Target, Ktr system potassium uptake protein A from Mobiluncus curtisii: MSIFNTNSVPEPPAHPTGNPQSAVVIGLGRFGLSMATELEASGVEVLGIDCNPEVVQRASALIRHVVRADATDKEALAQLAVDEYACGVVTIGGDLAASILSASALLTLHCPQVWAKASSVEQGEILNQMGITRVFYPESEMGLRAAHQVAQSFEDYIDLGHGFALVINQSGTALLRKDLG

Starting minibinder, 64 residues: MSLRALLEAGKLTPEMEAFLREVHRRTRRGYPLEEAKEIFAEVAKENGIPLTDEEINRIFNPPP

Computed backbone of the complex, before any changes:
Amino acid sequence: MSIFNTNSVPEPPAHPTGNPQSAVVIGLGRFGLSMATELEASGVEVLGIDCNPEVVQRASALIRHVVRADATDKEALAQLAVDEYACGVVTIGGDLAASILSASALLTLHCPQVWAKASSVEQGEILNQMGITRVFYPESEMGLRAAHQVAQSFEDYIDLGHGFALVINQSGTALLRKDLG
Amino acid sequence: MSLRALLEAGKLTPEMEAFLREVHRRTRRGYPLEEAKEIFAEVAKENGIPLTDEEINRIFNPPP
């Protein structure tokens, strides 16, 4: 028996076509570019796509691979081999039609996972019915997180040392919390 | 009538795709929300898609 054909660790199926840590980010406005930059800093192979040459030029200063293309054009995406990326993320803002068309193109080309930003419930419901992997709502989700942080700021905070703190909320409830810094 | 009614087995119908491509063609970078709604309404009417003003507003309403 050849030990060279097994590494004694079961390989989970990542996806059949390529690098399991790879993403195409379509739409390189503020949110999309920030996401692409953070993904690349985390070791993810990123391809950025935007139809605006000025956006592409700015993005090229921040991430390694950027292409100017119309992501609503299925043939253009096929030429970029988007199905070889583990995930396609649609982060087009301001053009709802382009968002839906680009998501449809990724699905038609069998990109293994398709995530999409939505700016409305109806847009998100359309995307979900198309069968994308996940819809997210960055403004709403950040608003909820920010509200939680503001509410926490009204709590009294007593540092006990050794990585722990006593937290007293406005109702007088005291909680012991691990303080990691 | 909801735009979702123009999906068929989770795919864009030819009518929905034609509608969205015309909306996209007219959309300019930096257009305010009300102009985006007006484009949507005009193209829907031209393509015989029966969208009410309320349905168009829902398409552009942020989630609660």

All structures and effects described here were computed, and none was confirmed by experiment.

The first mutant, L20W+R21L+R29H+P62Y, was predicted to bind far worse than the starting design, which remained the reference. Binder L20 had rested against target A97, I100 and L101, R21 had hydrogen-bonded to the backbone of target T72, and R29 had formed a salt bridge with target D50. P62 had only grazed the target. The mutant could not be placed reliably. Crowding by tryptophan and removal of both arginines were plausible causes, but could not be separated.

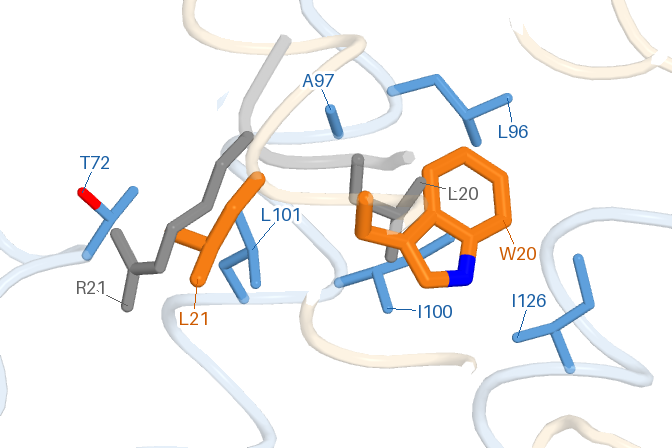
Binder mutations L20W and R21L near target T72, A97, I100 and L101, with old side chains gray, new ones orange and target residues blue. Each close-up shows one of several predicted models, with close polar atoms joined by dashes; the text counts only contacts that most of the models share.

For R4K+L7F+R29K+F40Y, the predicted affinity declined, and the reference was retained. Binder R4 had paired with both E122 and E125 of the target, whereas K4 reached only E125, and K29 lost the salt bridge to target D50. Lysine kept the charge but apparently could not replace arginine's longer reach and broader hydrogen-bonding group. F7 shifted from target Q129 and M130 to I126, and the more polar Y40 only brushed target L96, which F40 had lain against.

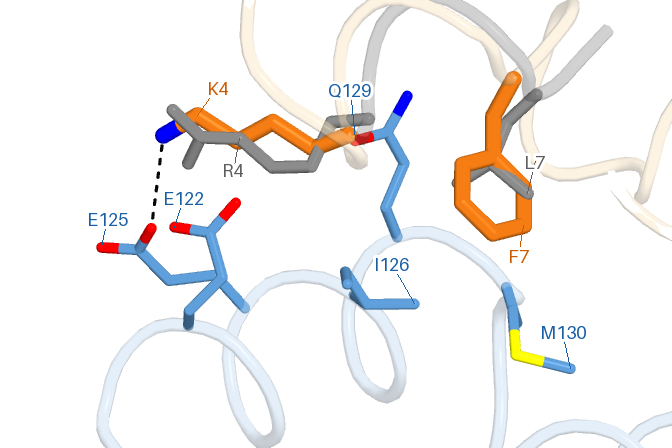
Binder mutations R4K and L7F with target E122, E125, I126, Q129 and M130.

L7F alone was likely to be highly detrimental to binding and was discarded. Leucine had fitted against target Q129 and M130, but with phenylalanine no dependable complex emerged, suggesting that a rigid ring suited this space poorly. The contacts did not explain why the preceding mutant, which also carried F7, had suffered less.

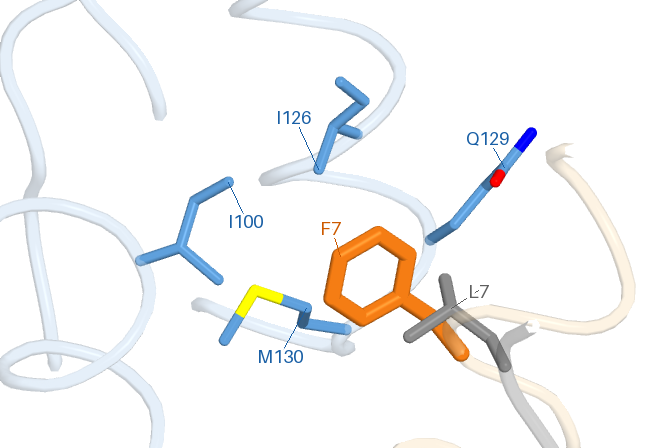
Binder mutation L7F with target I100, I126, Q129 and M130.

N61A was modelled as binding more tightly and became the reference. In the binder's C-terminal loop, asparagine and alanine alike made only glancing contact with target S119, S120 and V121. The gain therefore had no evident source at the interface, although the amide was evidently dispensable.

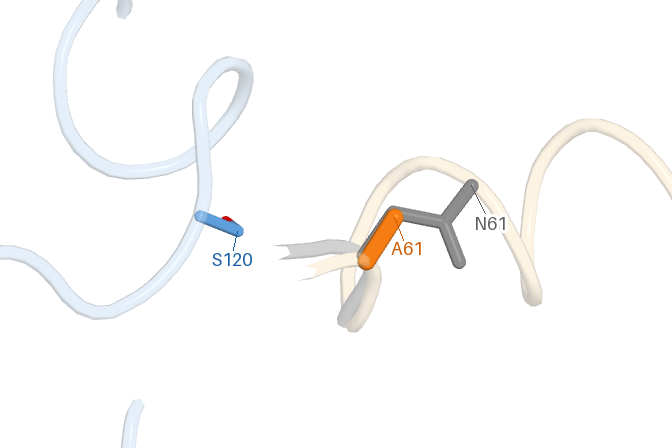
Binder mutation N61A beside target S120.

For A9R+M16L, binding was expected to be stronger than that of the reference, and both mutations were carried forward. Neither binder position, 9 in a loop or 16 in helix 2, touched the target consistently before or after. An indirect effect on the binder's conformation was possible, but neither mutation could be credited individually.

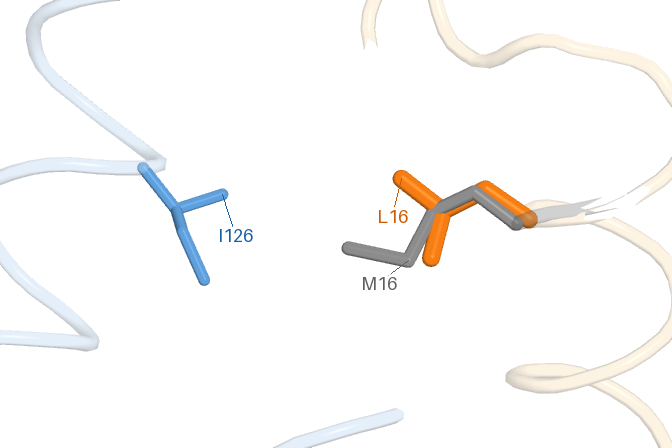
Binder mutation M16L with target I126.

L12D made the binder's predicted binding far worse and was dropped. L12, in the loop after helix 1, had lain against target S104, and the aspartate mutant yielded no trustworthy arrangement. With target I100, L101 and M130 nearby, the likely cost was putting a charge into largely nonpolar surroundings.

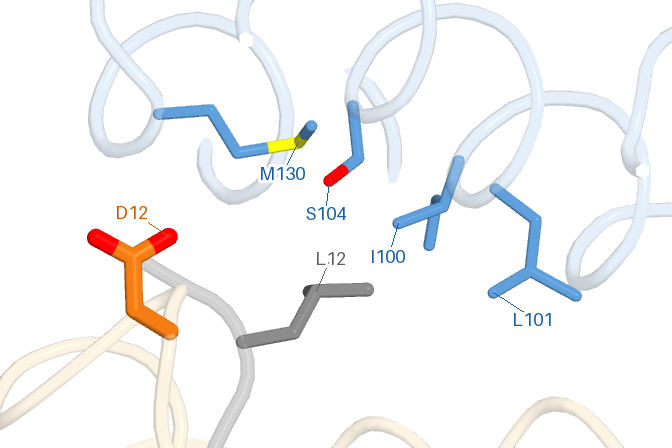
Binder mutation L12D with target I100, L101, S104 and M130.

For L3Q+R4A+L20P+P63Y, the computed affinity fell sharply, leaving the reference unchanged. Binder L3 had covered target I126, R4 had supplied two salt bridges, L20 had occupied the patch around target I100, and P63 had met target S119, S120, Y137 and S140. No reliable complex was obtained. Besides the loss of nonpolar and ionic contacts, a proline within helix 2 could have distorted the binder itself.

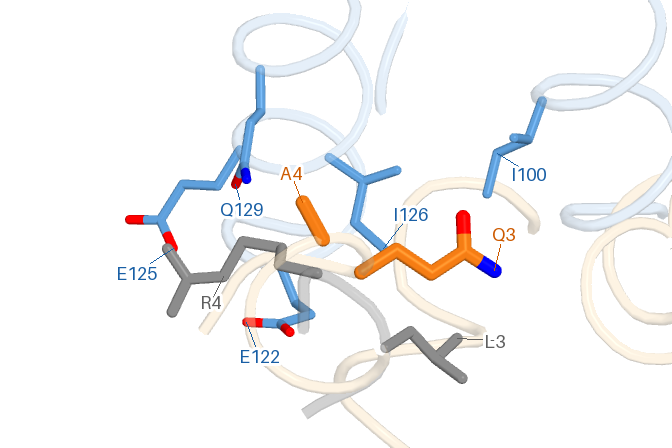
Binder mutations R4A and L3Q, overlaid on the reference pose, with target I100, E122, E125, I126 and Q129.

Relative to the reference, L3F+E8A+Y31A+R58A was likely beneficial for binding, and it became the new reference. Binder F3 kept the contact with target I126, while position 31 stayed clear of the interface. A8 gained a contact with target Q129 that glutamate had lacked. Where R58 had only skimmed the surface, A58 settled against target E122 and hydrogen-bonded to S120 through its backbone.

Nearby, binder L7 moved from target Q129 and M130 to I100, and the backbones of binder R9 and G10 gained hydrogen bonds to target Q129 and S104, respectively. Smaller side chains may have allowed a closer approach, although no mutation was tested alone.

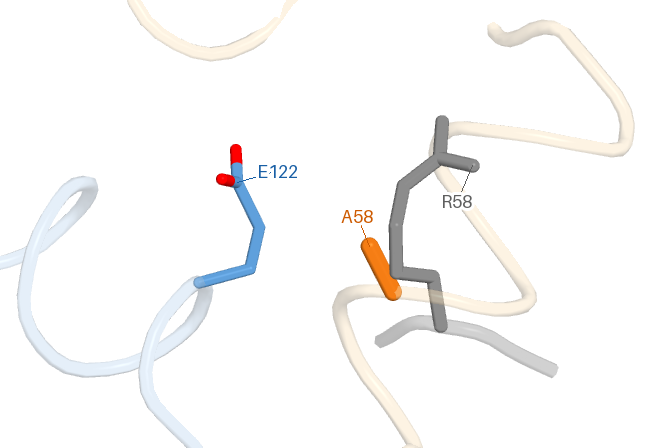
Binder mutation R58A beside target E122.

A8Y+V23L+R29E+P63Q was predicted to bind more loosely and was not kept. Binder Y8 lost the contact with target Q129, whereas L23 met target A97 as valine had. Reversing the charge at position 29 exchanged the salt bridge to target D50 for a hydrogen bond to N52. Q63 left target E139 and gained hydrogen bonds to S119 and S140, but these apparently did not offset the losses, which included the backbone bonds from binder R9 to Q129 and G10 to S104.

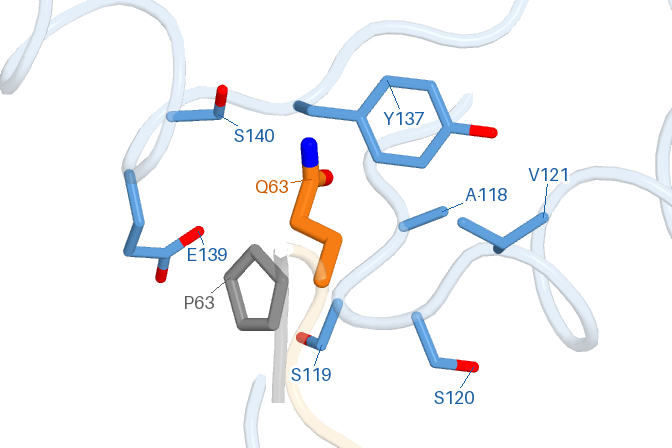
Binder mutation P63Q with target S119, S120, Y137, E139 and S140.

For L20I+A58G, binding was expected to be much weaker, and the reference stood. Binder L20 had contacted target A97, I100 and L101, and A58 had engaged S120 and E122. The mutant had no well-defined placement. Isoleucine branches closer to the backbone than leucine and may have fitted the patch poorly, while glycine removed a methyl group and may have loosened helix 4.

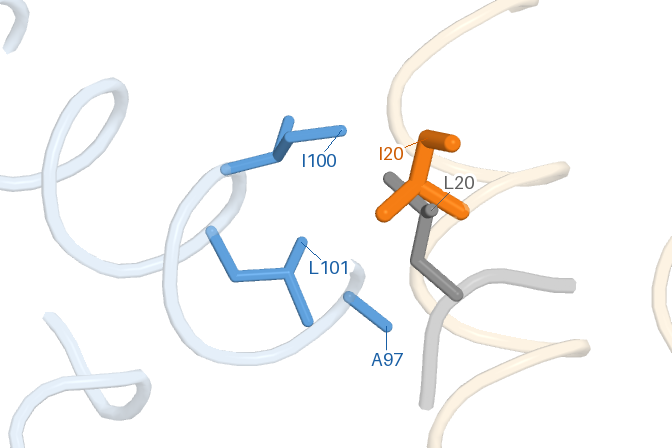
Binder mutation L20I with target A97, I100 and L101.

R4H made the binder far worse in predicted binding and was rejected. The shorter, mostly neutral histidine still touched target E125 and hydrogen-bonded to Q129, but lost the salt bridges to E122 and E125 and the contact with I126. Binder L7, A8 and R9 also lost contacts. This single mutation suggested that arginine helped seat helix 1 and the following loop against the target.

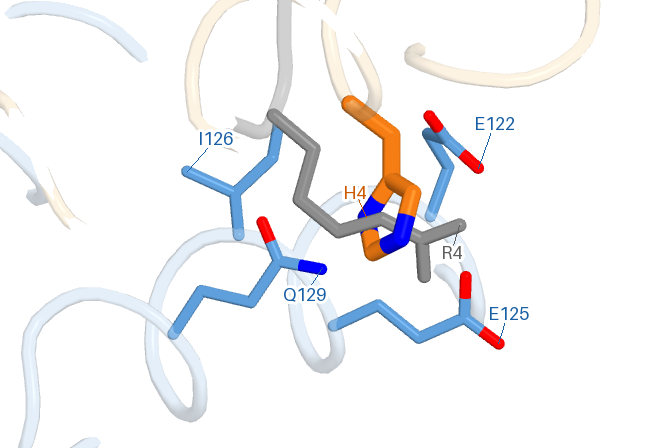
Binder mutation R4H with target E122, E125, I126 and Q129.

For R4Q+L12F+R21W+I59M, the modelled affinity dropped steeply, and no mutation was retained. Glutamine removed the charge facing target E122 and E125, and aromatic rings replaced binder L12 beside target S104 and binder R21, which had hydrogen-bonded to T72. Binder I59 had lain against target E122 and I126, with backbone bonds to S120 and Q123. With four contact sites altered and no credible complex, the loss could not be assigned.

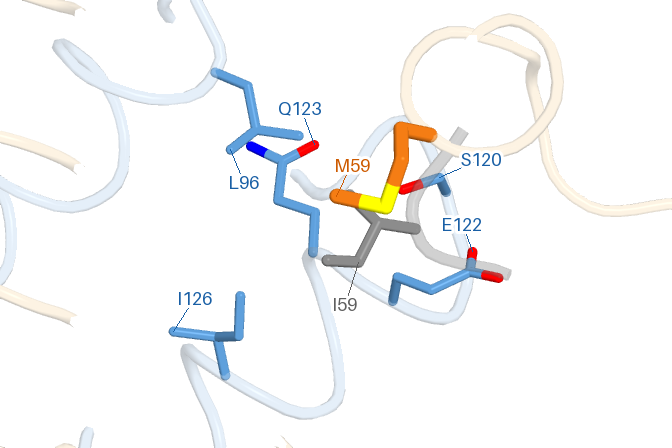
Binder mutation I59M with target L96, S120, E122, Q123 and I126.

A5Y+F40L was likely to be strongly detrimental to binding and was set aside. Tyrosine at binder position 5 remained as marginal to target Q129 as alanine had been. In helix 3, L40 lost the contact with target L96, perhaps because it lacked the reach of the phenyl ring. Binder I59 picked up L96, but contacts from L7, A8 and R9 disappeared.

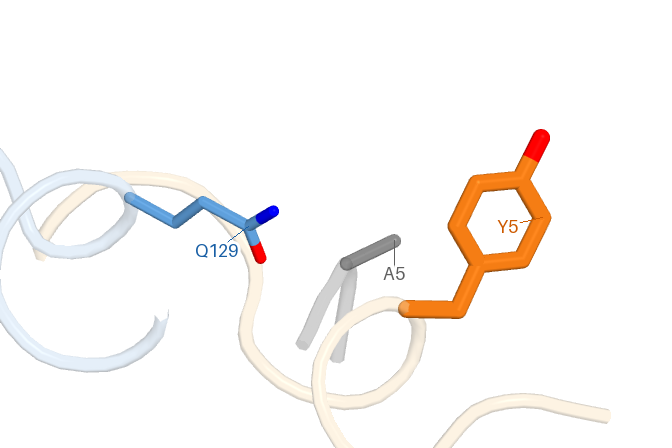
Binder mutation A5Y beside target Q129.

R4A+R9A+T27N+R29D was computed to bind more loosely, so the reference was kept. Binder A4 still touched target I126 and Q129 but formed no salt bridges, and A9 kept the backbone bond to Q129 while losing that to M130. N27 added a hydrogen bond to target D95, and D29 traded the D50 salt bridge for a hydrogen bond to N52. The new bonds apparently did not compensate for the lost ion pairs. Why the decline was milder than with R4H was unclear.

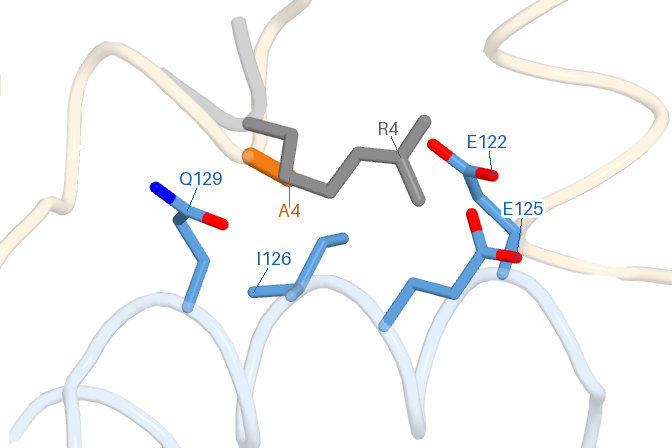
Binder mutation R4A with target E122, E125, I126 and Q129.

For F3M+G10H+H24I+T27V, binding was expected to be far weaker than that of the reference, and the mutant was discarded. Binder F3 had covered target I126, and the G10 backbone had bonded to S104 and M130, an approach that a larger residue might obstruct. Binder H24 had hydrogen-bonded to target D95, with T27 alongside, so isoleucine and valine would have offered that carboxylate only nonpolar side chains. No reliable placement was available to distinguish these explanations.

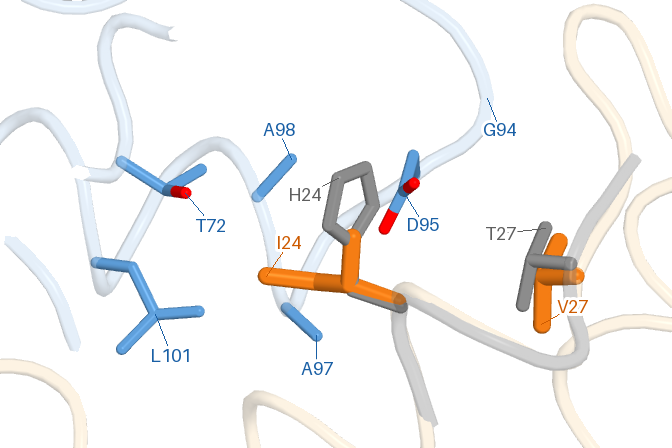
Binder mutations H24I and T27V, overlaid on the reference pose, with target T72, D95, A97 and A98.

The best design overall carried L3F+E8A+A9R+M16L+Y31A+R58A+N61A. It had a confidently modelled interface and was predicted to bind far better than the starting design.

Final minibinder: MSFRALLARGKLTPELEAFLREVHRRTRRGAPLEEAKEIFAEVAKENGIPLTDEEINAIFAPPP

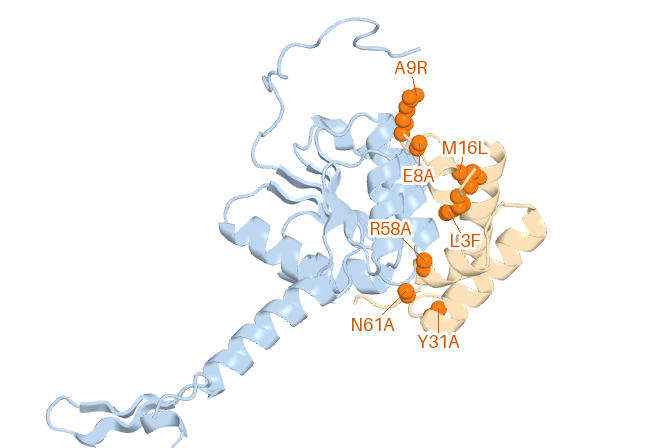
The final complex, with the target pale blue, the binder pale orange and side chains that differ from the start as orange spheres.

Overall, the predictions favored nonpolar side chains over the target's L96, A97, I100, L101 and I126, supplied by binder F3, L7, L20, V23, F40 and I59, with L12 beside target S104. Around these, they favored binder R4 against target E122 and E125, R29 against D50, R21 against T72, and polar H24 and T27 against D95. Small residues at binder positions 8, 10 and 58 accompanied close backbone hydrogen bonding, and alanine was preferred to asparagine at 61.

Single mutants argued most directly against phenylalanine at binder position 7, aspartate at 12 and histidine at 4. Combined mutants also cautioned, less specifically, against replacing L20 or F40, even conservatively, and against giving up the arginine salt bridges to the target's acidic residues.